The target is an HTH hxlR-type domain-containing protein from Enterobacterales.

Target sequence: MRKSEESENPNYSISNDESSPQKLLFERLSNKWFLMLLSALHAEPKRFNQLLREHARLSQKMLSQTLKNLEEDGLVAREVNGNRMPVQVTYKITPFGINLIDIVSPLFKWSNENVGKVLENRRKYIKKYSSGE

Starting nanobody, numbered sequentially along the chain: QVQLQESGGGLVQAGGSLRLSCAASGFTDSNTPMGWYRQAPGKEREFVAWIYPDGDALYADSVKGRFTISRDNAKNTVYLQMNSLKPEDTAVYYCARSEPRDDIVFYYWGQGTQVTVSS

Here is the predicted structure of the unmutated complex.
Amino acid sequence: MRKSEESENPNYSISNDESSPQKLLFERLSNKWFLMLLSALHAEPKRFNQLLREHARLSQKMLSQTLKNLEEDGLVAREVNGNRMPVQVTYKITPFGINLIDIVSPLFKWSNENVGKVLENRRKYIKKYSSGE
Amino acid sequence: QVQLQESGGGLVQAGGSLRLSCAASGFTDSNTPMGWYRQAPGKEREFVAWIYPDGDALYADSVKGRFTISRDNAKNTVYLQMNSLKPEDTAVYYCARSEPRDDIVFYYWGQGTQVTVSS
């Protein structure tokens, strides 16, 4: 009988199919809103409807799903203010979430500085191979 | 033209206190989040504390309860009160200031101030 072993090892669920660091990261980053919402919450704690209004192409379903993913990963926390009616819920970046933003900030900087070059290279490629017969 | 100037570092015995200051100048937007990071010799720079313009603050677990971040928006200055200092707190402390742009975060960094905690 091995019942006590399962209760004594909290890492069983962590070592499941989610143990690959690269797979976990790419699963989240395939959703473009993951880092965008984390960055928005780094700038300021915000309520659900505030995030929805500030991001015109973001559906309510996608916002809810992305916030759940951010919370599950420990990057964002929900804060419930029960002293007011109606109850207010605010989303806030965590210290773990700040560590992630710090890691990706140089990449955002590179993208901002180099988008013009990338677009020029794309234009040259299209011109070079579009006129090919 | 933009500058973050740290001050208040030094040598202190374990159990002691220090207060770091960071004055920001040259920024056109005076109400952005600011904070502190630190880097010990041979280690990666790590998050210490962060404060929003409204005074809401975040702390790394390793400093929670011992360090207090505060800000004076009129002086464009952020402070880090460090109490109950331990040898493990020895590091260069860097002031950081974010500049969010449409969900993209850029950081400005100060030059750093040395904090040394002796046994």

Every structure and every effect on binding described here is a computed prediction, not a measurement.

Imagine a variant that differs from the starting binder only by I104Y, in CDR3. How would its affinity compare? It is predicted to be lower. The original isoleucine rests against the target's F108, while the tyrosine variant cannot be placed on the target with confidence. The larger ring or its polar hydroxyl may fit this greasy spot poorly, but there are no new contacts to check that against.

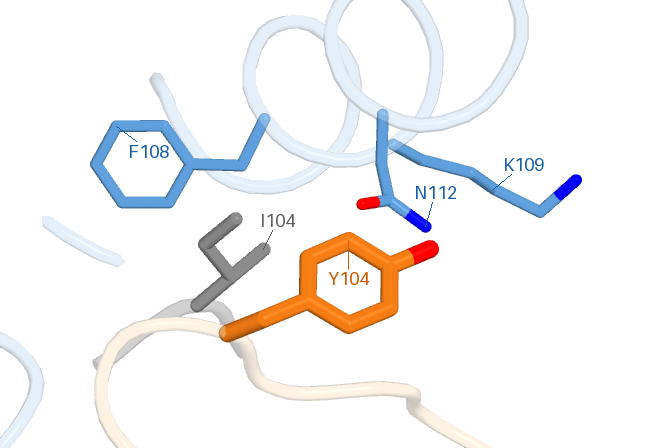
I104Y near target F108, K109 and N112, with the old side chain in gray, the new one in orange and the target's residues in blue. Dashes in these pictures mark polar contacts in a single prediction; some don't hold up in repeat predictions, and the text doesn't count them.

Does binding rise after the neighboring CDR3 edits D103G and I104F? Yes, predicted binding rises sharply. The aspartate touched target M36 and hydrogen bonded to target S39 and H55, whereas glycine only grazes M36 and S39. Phenylalanine keeps the contact with target F108. Further along the loop, binder S98 gains a hydrogen bond to target H42, and binder Y107 gains packing and a backbone hydrogen bond with target S105.

A flexible glycine may let the loop settle, and a nonpolar ring may suit F108, though neither edit can be credited alone. Both are carried forward in the best design so far.

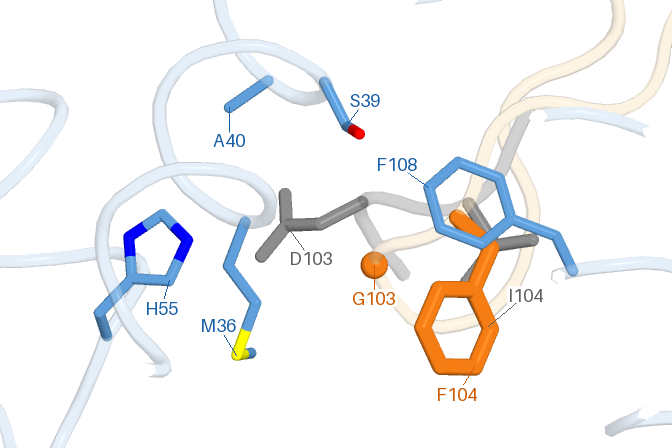
D103G and I104F with target M36, S39, H55 and F108.

Does F106D, also in CDR3, help or harm? Neither, really: predicted binding is about the same, and the edit is not kept. Phenylalanine lay across target F108, K109 and N112, while aspartate just brushes target S105 and K109. Binder S98 also loses its bond to target H42. However, binder F104 now reaches target N112 and binder W109 meets target D102, which may make up the difference.

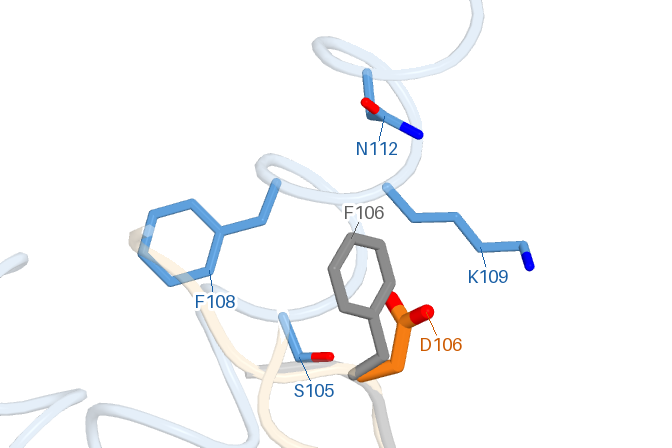
F106D beside target S105, F108, K109 and N112.

After the CDR3 edits S98T and Y107F, how well does the nanobody bind? Less well than the best design so far, by prediction. Serine and tyrosine each hydrogen bonded to target H42. Threonine merely leans on that histidine, and phenylalanine, which has no hydroxyl, sits against target I101, D102 and S105. The binder's framework Y37 also loses a hydrogen bond to target D102. The thinner polar network is a likely cause, although this pair cannot show which edit is responsible.

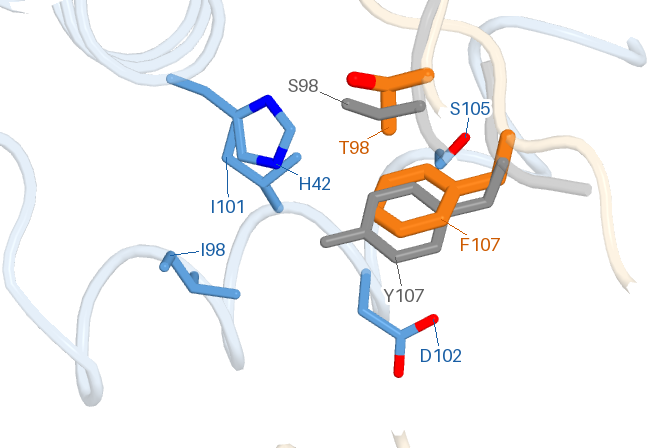
S98T and Y107F with target H42, I101, D102 and S105.

Suppose the only edit is Y107Q. How would affinity compare with the best design so far? It is computed to be far lower. Glutamine hydrogen bonds to target H42 and D102, but it gives up the tyrosine's packing against target H42, D102 and S105, along with the backbone bond to S105. Binder V105 also loses touch with target I101. Hydrogen bonds alone, it seems, cannot replace the broad surface of the ring.

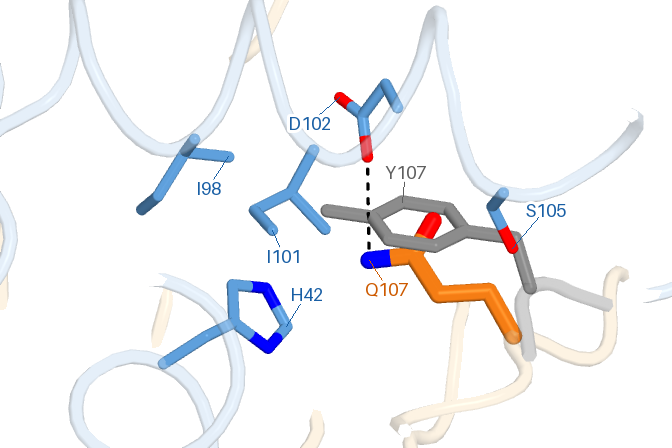
Y107Q among target H42, I101, D102 and S105.

Does binding go up with P33Y in CDR1 and D56L in CDR2? No, it is predicted to fall steeply. The proline sat against target A43 and the aspartate formed a salt bridge with target K92. With both replaced, no reliable arrangement of the complex emerges. Tyrosine may be too large for the proline's place, and leucine cannot pair with a charge, but their effects cannot be separated here.

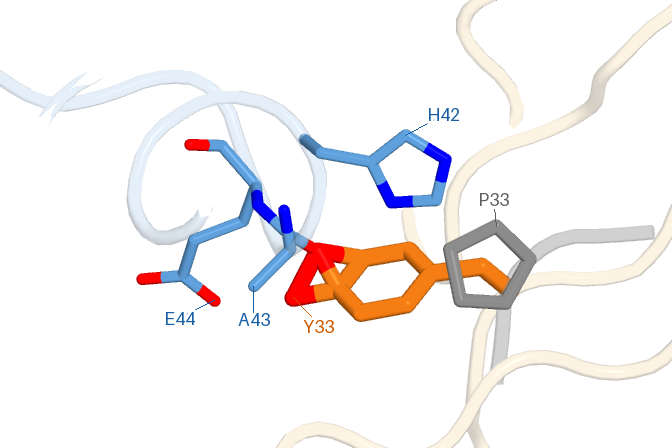
P33Y next to target H42, A43 and E44.

Is combining L58F in CDR2 with Y107H in CDR3 helpful or harmful? Very harmful to predicted binding. The leucine contacted target I93, and the tyrosine engaged target H42, D102 and S105. The variant's position is too uncertain to read contacts from. Phenylalanine might crowd I93, or histidine's smaller, more polar ring might fail to fill the tyrosine's space.

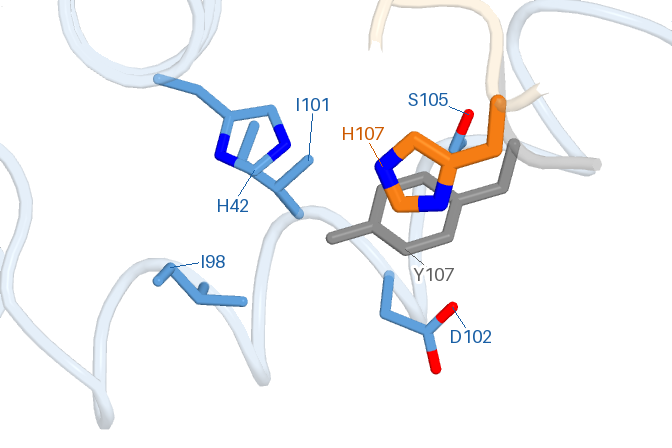
Y107H with target H42, I98, D102 and S105.

How well does the nanobody bind after Y52N, in CDR2? It is expected to bind much less well. Tyrosine hydrogen bonded to the backbone of target H42 and lay against target E44. The shorter asparagine makes only glancing contact with target H42, A43 and P45. It probably lacks both the reach and the surface to cover this stretch, where the target's helix gives way to a loop.

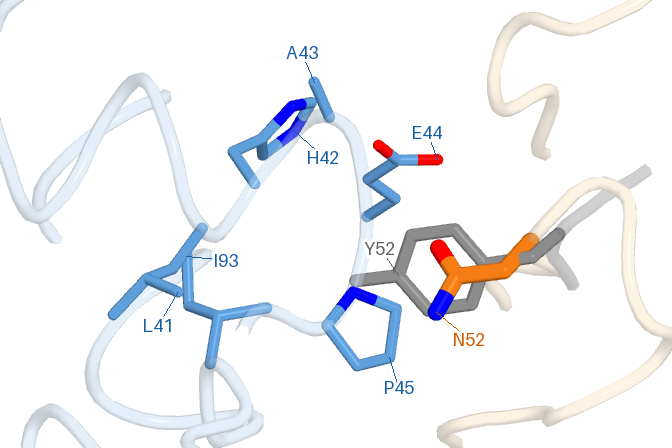
Y52N facing target H42, A43, E44 and P45.

Picture the best design so far with P33W in CDR1 and Y107G in CDR3. Where would its affinity land? Far lower, according to the prediction. The compact proline beside target A43 becomes the bulkiest residue available, and the side chain that met target H42, D102 and S105 disappears. No dependable binding geometry results. Crowding at one site and a cavity at the other are both plausible reasons.

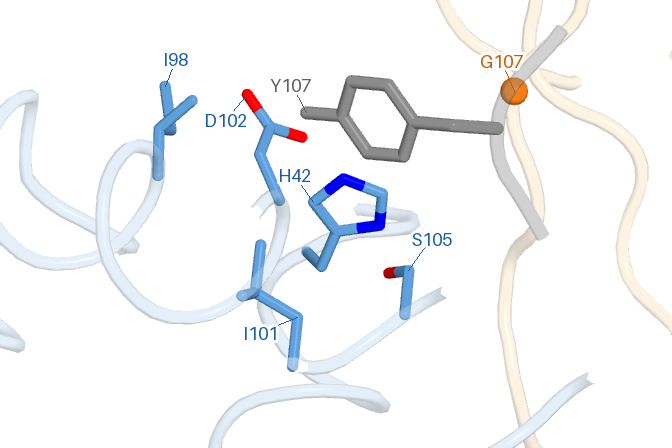
Y107G beside target H42, I101, D102 and S105.

Does S98T on its own raise binding? No, predicted binding stays about flat, and serine is retained. Its hydrogen bond to target H42 gives way to a faint touch from threonine, and binder Y107 loses its backbone bond to target S105, while binder Y52 picks up target P45. Neither lost bond looks essential. This suggests that the earlier drop with S98T and Y107F came from Y107F, alone or in combination.

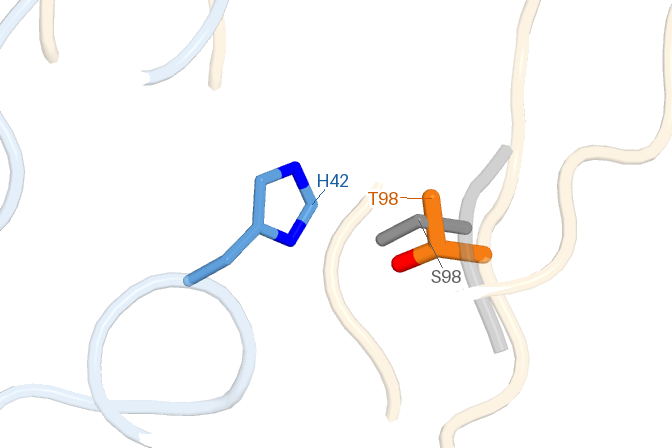
S98T next to target H42.

Do the CDR3 edits F104R and Y107W together help or harm? They harm modelled binding badly. Phenylalanine had rested on target F108 and tyrosine had bonded to target H42, but this variant yields no trustworthy placement. Arginine brings a charge to a hydrophobic contact, and tryptophan trades the tyrosine's hydroxyl for extra bulk. Either could be the problem.

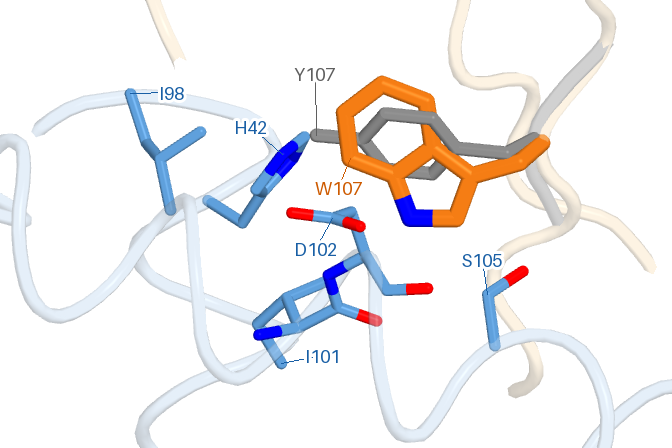
Y107W, with the variant laid onto the earlier design's pose, near target H42, I101, D102 and S105.

After P100L in CDR3, how well does the nanobody bind? Better than before, the prediction says. Proline touched only target A43, while leucine spans target S39 and A43. Binder Y52 adds contact with target P45, and binder Y107 gains a hydrogen bond to target D102, although its backbone bond to target S105 goes, as does the bond from binder S98 to target H42.

Leucine probably covers more of the helix face, and removing proline may also relax the loop. P100L joins D103G and I104F in the best design so far.

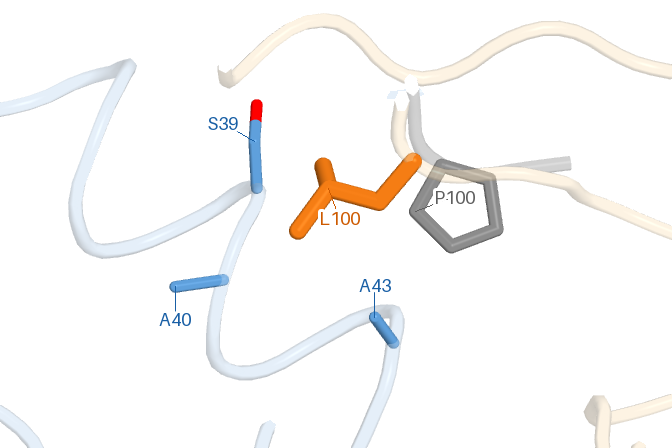
P100L against target S39, A40 and A43.

Imagine adding only V105S, in CDR3, to this new design. How would affinity compare? It is predicted to be lower. The valine nestled among target S39, H42, I101 and F108. Serine keeps the backbone hydrogen bond to the target's own S105 and adds bonds to target S39 and H42, but the packing is gone. This partly hydrophobic hollow appears to reward being filled more than it rewards extra hydrogen bonds.

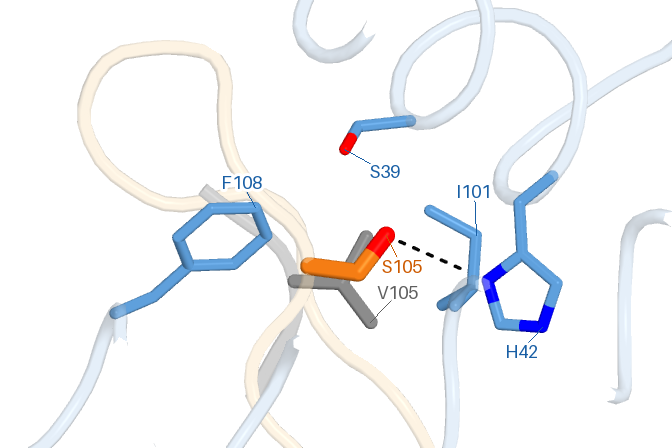
V105S among target S39, H42, I101 and F108.

Does binding improve with Y52F and D56G, both in CDR2? No, it is computed to stay roughly level, so neither edit is kept. The hydrogen bond to the backbone of target H42 and the salt bridge to target K92 both vanish, and glycine makes no lasting contact. Phenylalanine, however, still covers target A43, E44 and P45, and adds target I93. Set beside Y52N, this suggests that the ring matters more than the hydroxyl, and that the salt bridge is dispensable, at least in this pairing.

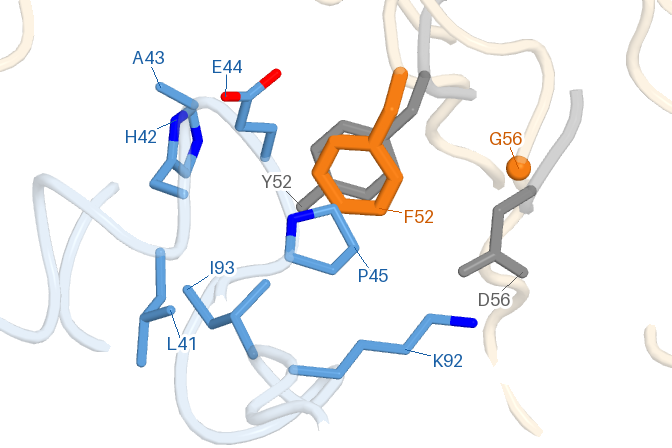
Y52F and D56G with target H42, P45, K92 and I93.

Do V105W and F106W, side by side in CDR3, help or hurt? They are predicted to hurt binding severely. Valine fitted between target S39, H42, I101 and F108, and phenylalanine lay over target F108, K109 and N112. With two tryptophans, it is no longer clear where the binder sits. Overfilling the valine's hollow is a reasonable guess, though the edit at 106 may contribute.

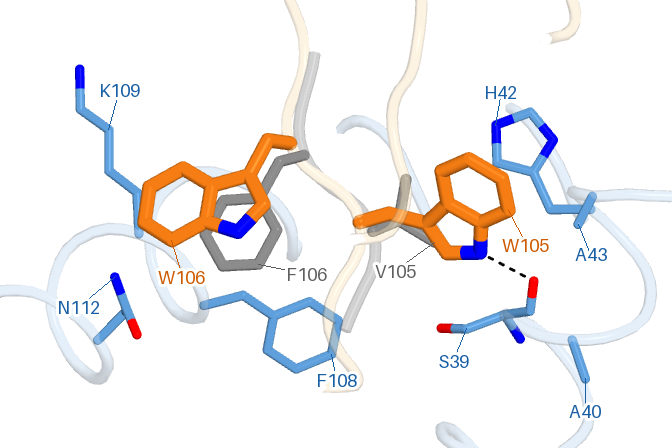
V105W and F106W near target S39, H42, F108, K109 and N112.

How well does the nanobody bind with just V105A? It is expected to bind less well than the best design so far. Alanine makes backbone hydrogen bonds to target S39 and S105 but loses all of the valine's side-chain packing. New contacts from binder F104 to target L35 and M36 apparently do not compensate. Since nonpolar alanine suffers as polar serine does, lost volume is the likelier explanation for both.

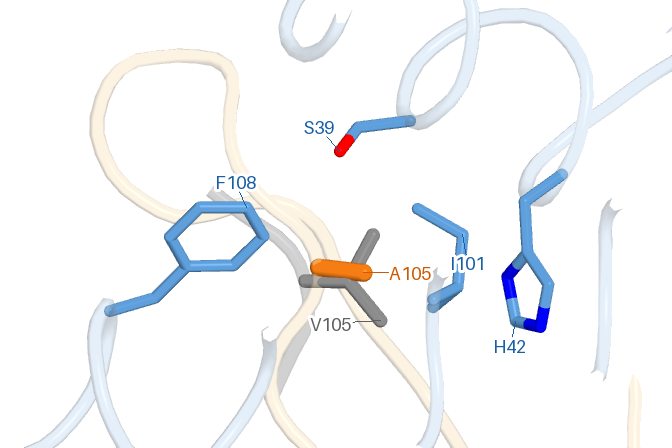
V105A with target S39, H42, I101 and F108.

What if the only difference is L100R, in CDR3? Predicted affinity is far lower. Leucine lay against target S39 and A43. Arginine contacts target S39 and A40 and hydrogen bonds to target H55, but it also brings its positive charge close to target K46. Meanwhile, binder V105 loses contact with target F108. Repulsion and disturbed packing probably outweigh the new bond.

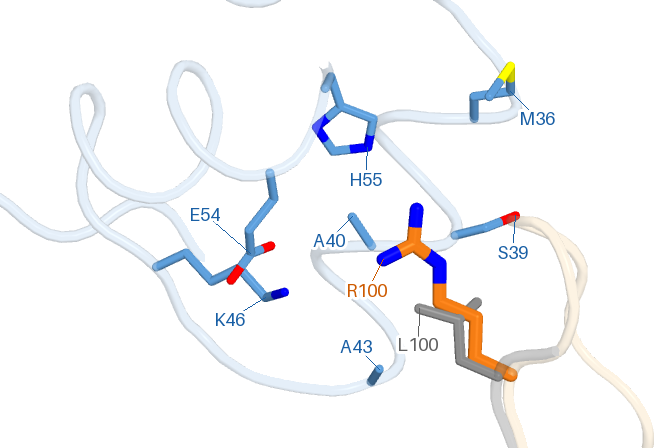
L100R near target S39, A40, A43, K46 and H55.

The best design overall carries P100L, D103G and I104F. It is predicted to bind far better than the start, with moderate confidence in its modelled interface.

Final sequence: QVQLQESGGGLVQAGGSLRLSCAASGFTDSNTPMGWYRQAPGKEREFVAWIYPDGDALYADSVKGRFTISRDNAKNTVYLQMNSLKPEDTAVYYCARSELRDGFVFYYWGQGTQVTVSS

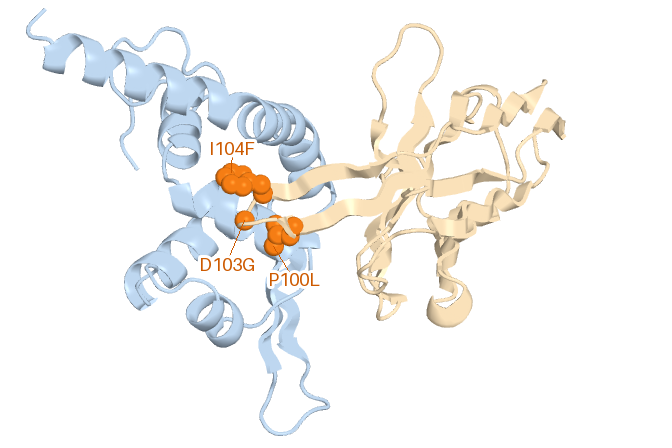
The whole final complex, with the target in pale blue, the binder in pale orange and the side chains that differ from the start as orange spheres.

So what does this target want from a binder? The predictions favor a CDR3 that lays well-sized, mostly hydrophobic side chains across the target's helices, from S39 to A43 and from I101 to F108. On the binder, that means leucine at 100, valine at 105, and glycine at 103 together with phenylalanine at 104, a pair whose benefit is only seen jointly. At 107 they favor tyrosine, which both packs against and hydrogen bonds to target H42 and D102. Every variant that replaces it fares worse, though most carry a second edit.

Outside CDR3, the predictions favor an aromatic ring at binder position 52, over target A43 to P45. Binder F47, W50 and L58 cover the hydrophobic patch of target I93, P95 and I98, and binder Y37 bonds to target D102, but none of these is tested alone. There is more latitude elsewhere, since S98T, F106D and the pairing of Y52F with D56G each leave predicted binding about the same.

The predictions argue against shrinking binder position 105, swapping the rings at 52 or 107 for smaller polar side chains, and placing a positive charge at 100, near target K46. Large aromatics at binder positions 33 and 105, and arginine at 104, also look risky, although that evidence comes only from paired edits. Across this surface, a new hydrogen bond is generally a poor trade for a side chain that already fills its space.